Substitutions in a nanobody against the UPF0122 protein DV867_00720

The target is the UPF0122 protein DV867_00720 from Fusobacteriia: MELKEFLEISILLGYYGNLLSDKQRTYMEEHFEDDFSLSEIAKSHGISRQAVYDNIKRGIKILKGYEEKIGFLKREKEIRDSLKELKADYSEAKLDSLIASFDI

The starting nanobody, numbered sequentially like the target, is: EVQLVESGGGLVQPGGSLTLSCAASGFTLRKKLVAWYRQAPGKKRELVAGIYNRRQPFYMDSVKGRFTISRDNAKNSVYLQMNSLRAEDTAVYYCATNQPGDLLRSLFLEFDLWGQGTLVTVSS

Modelled complex:
């Protein structure tokens, strides 16, 4: 798994982790945030490495599904890009446009 | 007080090796991406390598196969093993991370906490 994807999953876990089952959330937090291997998690919980893998794989699919529908990470990236553009080349029109985008 | 402190720099011959350390104090490196940058005289600071937790290293192409980044959570430190050093590796090396551990900024390789740097000189 590439670093970018690993970091993105960790971010999505922060946004949507409360929507996972307790088991899925626990294994994903241990793996992505607490730096435990699948084998370490399996040993700690008295289950197979395959069972840990299956729970994490399913949890990733659920997190990506929520991001596809809700888009918190996408929105954060868009806002960040807009703020960077404004900082680099300020105009009142750009500021007004950015403020208007929050009238949801 | 939070800070990062680099060490291990020095003078080394071409083809030689050095190990740099980056030690954090006042906070934990756990759940943080830590990156090494370097700055040669008269050049912009450039990315060298980074690591998220123990298993997610990445490297600039010019250092792949020569440099290895690693992490020791018990010592709250990150290490850069530099092998097969070349004259062009001469630079001040900095480690960087984000406080309070903002992964979104780290995803874009943007960092707000920097060490003072350690000088590496590769000269015959």
């Amino acid at each position: 798994m590439e670093l970018k994807e690993f970091l993105e999953i960790s971010i999505l876990l922060g946004y949507y982790g409360n929507l996972l089952s307790d088991k899925q959330r626990t294994y994903m937090e241990e793996h992505f945030e607490d730096d435990f291997s699948l084998s370490e998690i399996a040993k700690s919980h008295g289950i197979s490495r395959q069972a840990v893998y299956d729970n994490i794989k399913r949890g990733i699919k659920i997190l990506k599904g929520y991001e596809e529908k809700i888009g918190f990470l996408k929105r954060e990236k868009e806002i960040r890009d807009s703020l960077k553009e404004l900082k680099a080349d300020y105009s009142e029109a750009k500021l007004d446009s950015l403020i208007a985008s929050f009238d949801i | 007080e939070v800070q990062l402190v680099e060490s291990g720099g020095g003078l080394v011959q071409p083809g030689g090796s050095l190990t740099l350390s980056c030690a954090a104090s006042g906070f934990t490196l756990r759940k943080k991406l830590v990156a090494w940058y370097r700055q040669a005289p008269g050049k912009k600071r450039e990315l060298v390598a980074g690591i998220y937790n123990r298993r997610q290293p990445f490297y600039m192409d010019s250092v792949k196969g020569r440099f290895t980044i690693s992490r020791d959570n018990a010592k709250n430190s990150v290490y850069l093993q530099m092998n097969s050093l070349r004259a062009e590796d001469t630079a001040v090396y900095y480690c960087a991370t984000n406080q309070p551990g903002d992964l979104l900024r780290s995803l874009f390789l943007e960092f707000d906490l920097w060490g003072q740097g350690t000088l590496v000189t590769v000269s015959s």

All structures and binding effects described here are computed, not measured.

The first design changes L to F at position 33 of the binder, and predicted binding worsens. In CDR1, leucine only grazes target L3, whereas phenylalanine packs against it. However, binder R55 loses its salt bridge to target E40, and binder L107 leaves target K4. The larger ring may gain its contact at the expense of the fit elsewhere. The starting sequence remains the incumbent, the best design so far.

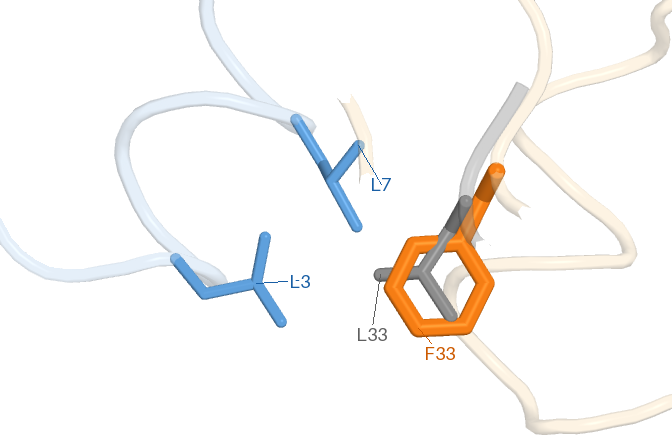
L to F at position 33 near target L3 and L7, with the old side chain gray, the new one orange and target residues blue. These views use one predicted model apiece and draw its polar contacts as dashes; the text counts only contacts that most of the models share.

Checked in silico, E to K at position 110 looks like a downgrade. This CDR3 glutamate forms salt bridges with target R80 and K84, while lysine finds no lasting partner. The reversed charge is probably repelled by that basic patch, and the glutamate stays.

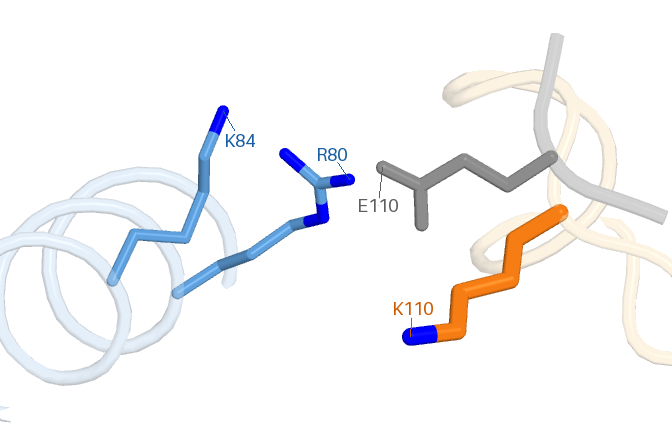
E to K at position 110, with target R80 and K84.

Between the incumbent and a design with N to H at position 53, the better predicted binder is the new design. The CDR2 asparagine rests against target D35. Histidine keeps that contact, reaches target F6 and hydrogen-bonds to the backbone of target F32. A ring that can both pack and hydrogen-bond seems to outweigh the loss of salt bridges from binder R30 and K31 to target D34 and E33. H53 is carried forward.

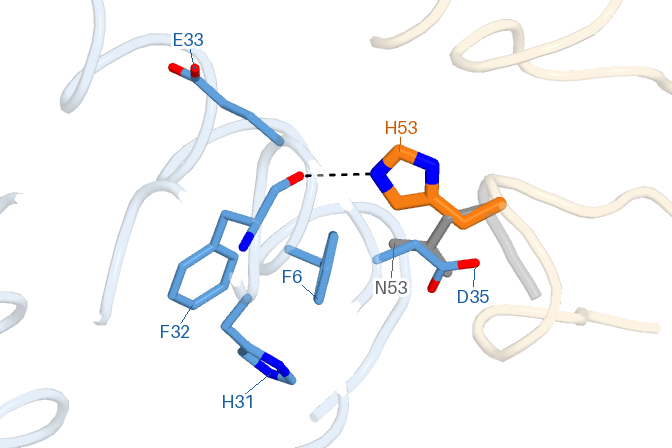
N to H at position 53, with target F6, F32 and D35.

Changing F to K at position 58 improves predicted binding. Both side chains lie against target L3 from CDR2, lysine presumably using its hydrocarbon stem. The contacts do not explain the gain, but K58 joins the incumbent.

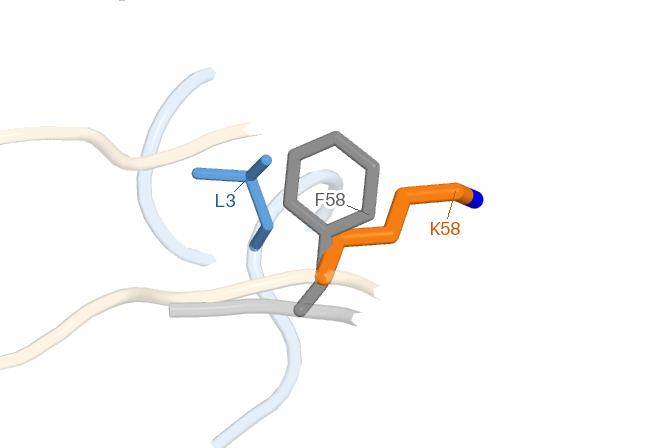
F to K at position 58, with target L3.

Combining L to I at position 107, F to W at position 108 and E to D at position 110 should make binding far weaker. In the incumbent's CDR3, L107 meets target K4, E8 and I11, F108 lies against target K77 and R80, and E110 pairs with target R80 and K84. The variant has no reliable modelled pose. Each substitution is conservative, and this design cannot show which does the harm. None is kept.

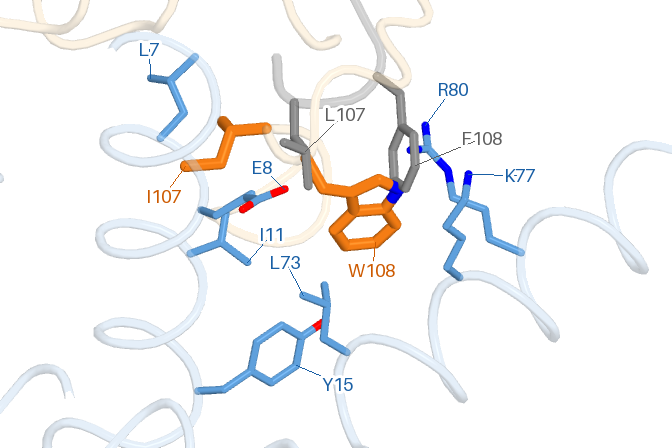
L to I at position 107 and F to W at position 108, with target E8, I11, K77 and R80.

The predicted verdict on L to F at position 33, now alongside H53 and K58, is again worse binding. Leucine already packs against target L3 in this background. Phenylalanine adds target L7, but once more binder R55 loses its salt bridge to target E40. Extra local contact need not improve the whole interface, and leucine stays.

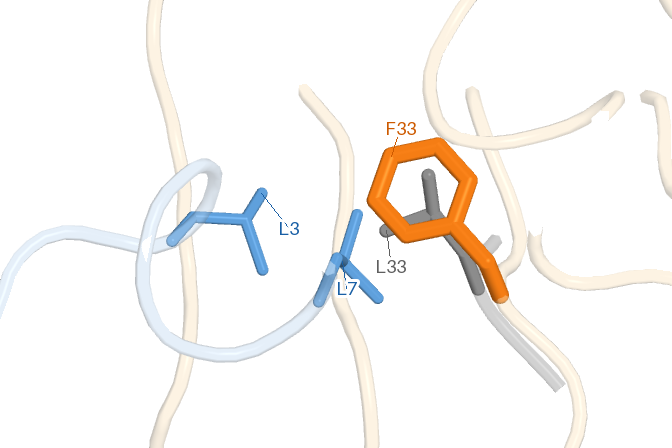
L to F at position 33, with target L3 and L7.

In the model, K to L at position 31 looks like a large downgrade. The CDR1 lysine forms a salt bridge with target D34 in the incumbent. Leucine cannot supply that charge, and the variant cannot be placed on the target with confidence. The pairing may help anchor the loop, and K31 is retained.

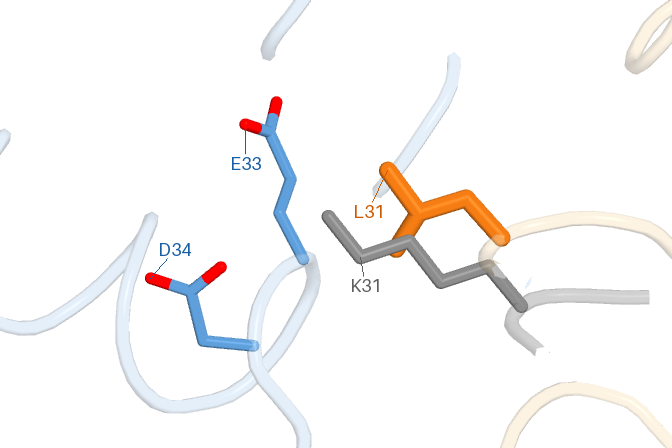
K to L at position 31, with target E33 and D34.

Of the incumbent and a design with only L to I at position 107, the incumbent is predicted to bind far better. Leucine fits against target K4, E8 and I11, while the isoleucine variant yields no trustworthy pose and is discarded. This substitution alone can therefore reproduce the earlier CDR3 failure. Branching closer to the backbone may be hard to accommodate in this particular version of the loop.

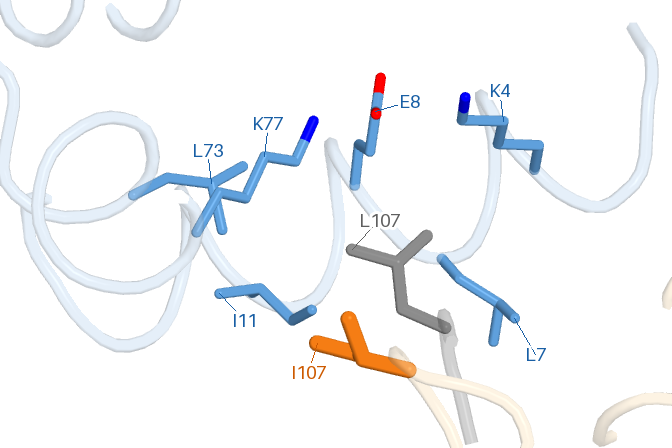
L to I at position 107, laid onto the earlier design's pose, with target K4, L7, E8 and I11.

Together, Y to A at position 52, L to D at position 104 and F to Y at position 108 greatly weaken predicted binding. In the incumbent, Y52 of CDR2 covers target L3, F6 and L7, L104 of CDR3 touches target E76, and F108 meets target K77 and R80. No dependable pose emerges for the variant. Removing a ring from a hydrophobic patch or placing an acid beside a glutamate could each be costly, but the effects are not separated. The incumbent stands.

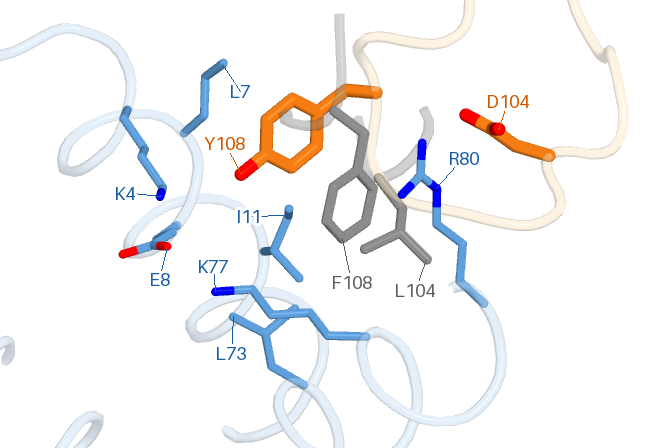
F to Y at position 108 and L to D at position 104, laid onto the earlier design's pose, with target I11, L73, K77 and R80.

Introducing H to L at position 53, Q to T at position 56 and P to T at position 57 is expected to make binding weaker. Binder L53 still packs against target F6 and D35 but cannot make histidine's hydrogen bond to target F32. Binder T56 gives up target F6, while T57 settles against target L3. Nearby, binder R54 gains contact with target D35 as R55 loses it. The missing hydrogen bond is one plausible cause among several, and the set is dropped.

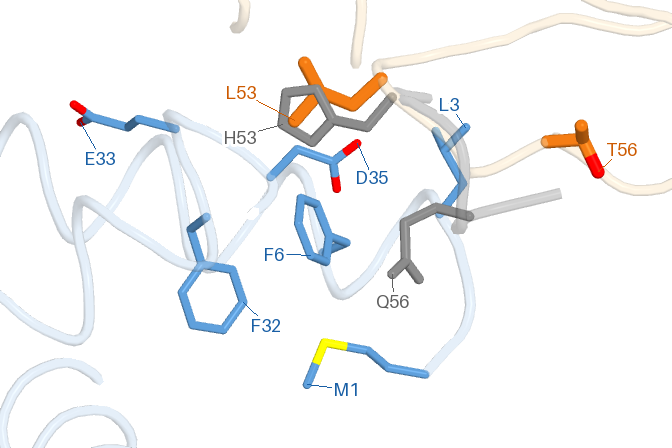
H to L at position 53 and Q to T at position 56, with target L3, F6, F32 and D35.

For P to I at position 57, S to A at position 106 and F to Y at position 108, the computed verdict is improved binding. Before and after, binder positions 57 and 106 only brush target L3 and L7, respectively, and the ring at 108 lies against target K77 and R80. The differences appear elsewhere. Binder R54 takes over from R55 a salt bridge to target E40 and a hydrogen bond to the backbone of target D35, and binder L103 gains target S10. The loops may be seated better, though no single substitution can be credited. All three enter the incumbent.

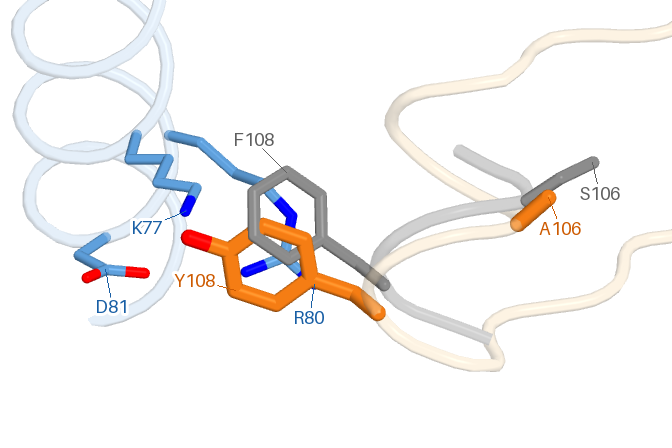
F to Y at position 108 and S to A at position 106, with target K77, R80 and D81.

Modelled on this new incumbent, L to I at position 107 leaves binding about the same. Isoleucine keeps leucine's contacts with target K4, E8 and I11 and adds target L7. A substitution that was very damaging is now tolerated, perhaps because its neighbors at 106 and 108 have changed. With no clear gain, leucine stays.

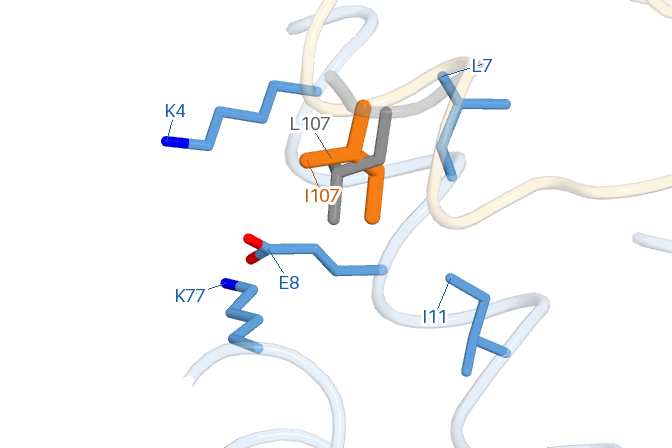
L to I at position 107, with target K4, L7, E8 and I11.

Between the incumbent and a design with Y to F at position 52, R to G at position 54 and Y to L at position 108, the prediction favors the incumbent. Binder F52 holds target F6 and L7 and adds L3. Glycine keeps a main-chain hydrogen bond to target D35 but forfeits arginine's salt bridges to target D35 and E40. Binder L108 loses target K77 and scarcely reaches R80. Either loss could explain the decline, even though binder R55 picks up contacts with target D35 and S37. These substitutions are set aside.

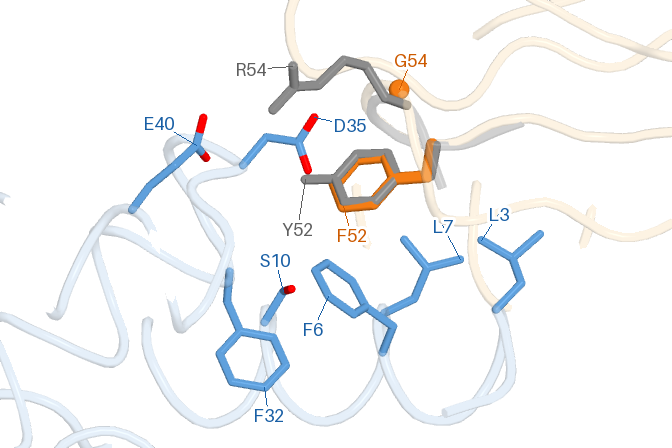
Y to F at position 52 and R to G at position 54, with target F6, L7, D35 and E40.

Changing R to M at position 55 has essentially no effect on predicted binding. The incumbent's arginine only skims target D35, F36 and S37, and methionine makes no persistent contact. With binder R54 engaging the nearby acids, position 55 appears to contribute little. The incumbent is unchanged.

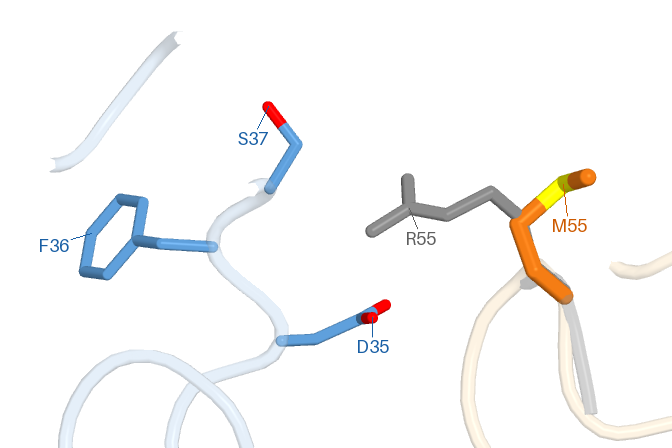
R to M at position 55, with target D35, F36 and S37.

Substituting H to K at position 53 should make binding much weaker. Lysine hydrogen-bonds to the backbone of target F32 and E33 and still touches target D35, but it loses histidine's packing against target F6. The earlier leucine kept the packing without the hydrogen bond, although other substitutions accompanied it. These results suggest that the site rewards both together, and histidine stays.

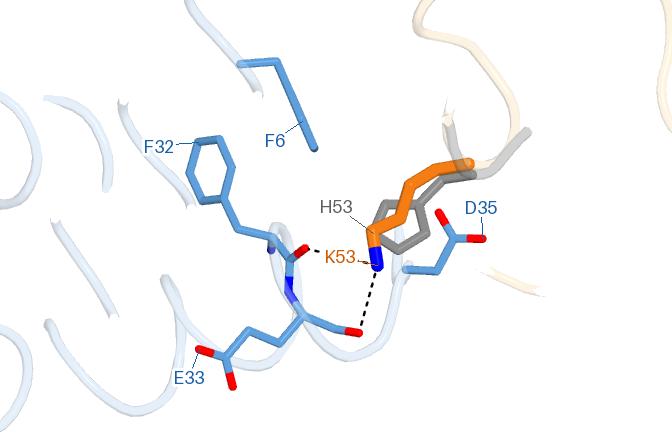
H to K at position 53, with target F6, F32, E33 and D35.

The predicted verdict on Q to F at position 56 is far worse binding. The CDR2 glutamine rests on target F6, while phenylalanine spreads over target E2, L3 and F6. Target L3 gains contact with binder Y52 and loses binder L33. The bulky ring may disturb this patch, but the contacts do not account for so large a drop. Q56 is retained.

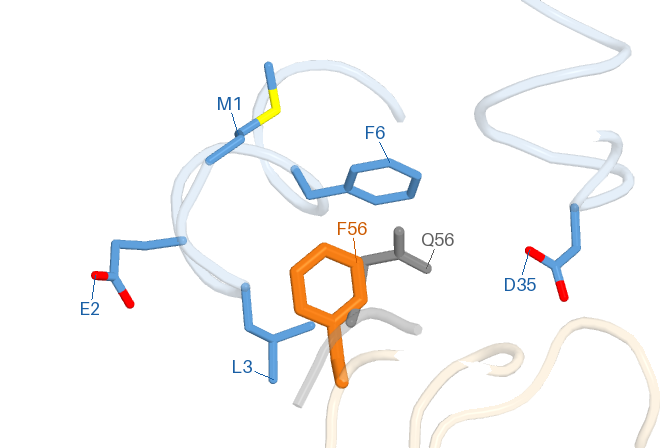
Q to F at position 56, with target E2, L3 and F6.

The best design overall carries H53, I57, K58, A106 and Y108. It has a confidently modelled interface and is predicted to bind far better than the starting nanobody: EVQLVESGGGLVQPGGSLTLSCAASGFTLRKKLVAWYRQAPGKKRELVAGIYHRRQIKYMDSVKGRFTISRDNAKNSVYLQMNSLRAEDTAVYYCATNQPGDLLRALYLEFDLWGQGTLVTVSS

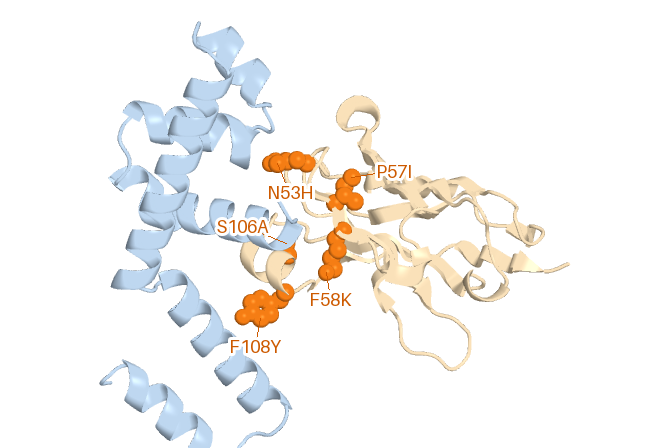
The final complex, with the target pale blue, the binder pale orange and side chains that differ from the start as orange spheres.

The predictions favor a binder that covers the target's hydrophobic L3, F6 and L7 and complements the charged patches nearby. Binder L33, Y52, Q56 and K58 provide the cover, with histidine at 53 adding both ring packing and a hydrogen bond to the target backbone. Positive side chains at binder positions 31 and 54 suit target D34, D35 and E40, while glutamate at 110 suits target R80 and K84. Elsewhere in CDR3, the favored design sets leucines at 103 and 107 against the helix bearing target I11, and an aromatic ring at 108 against target K77 and R80.

In the binder, the predictions disfavor phenylalanine at 33 or 56, lysine at 53 or 110, and leucine at 31. Position 55 tolerates methionine in the final background, whereas isoleucine at 107 is neutral at best and very costly in an earlier one.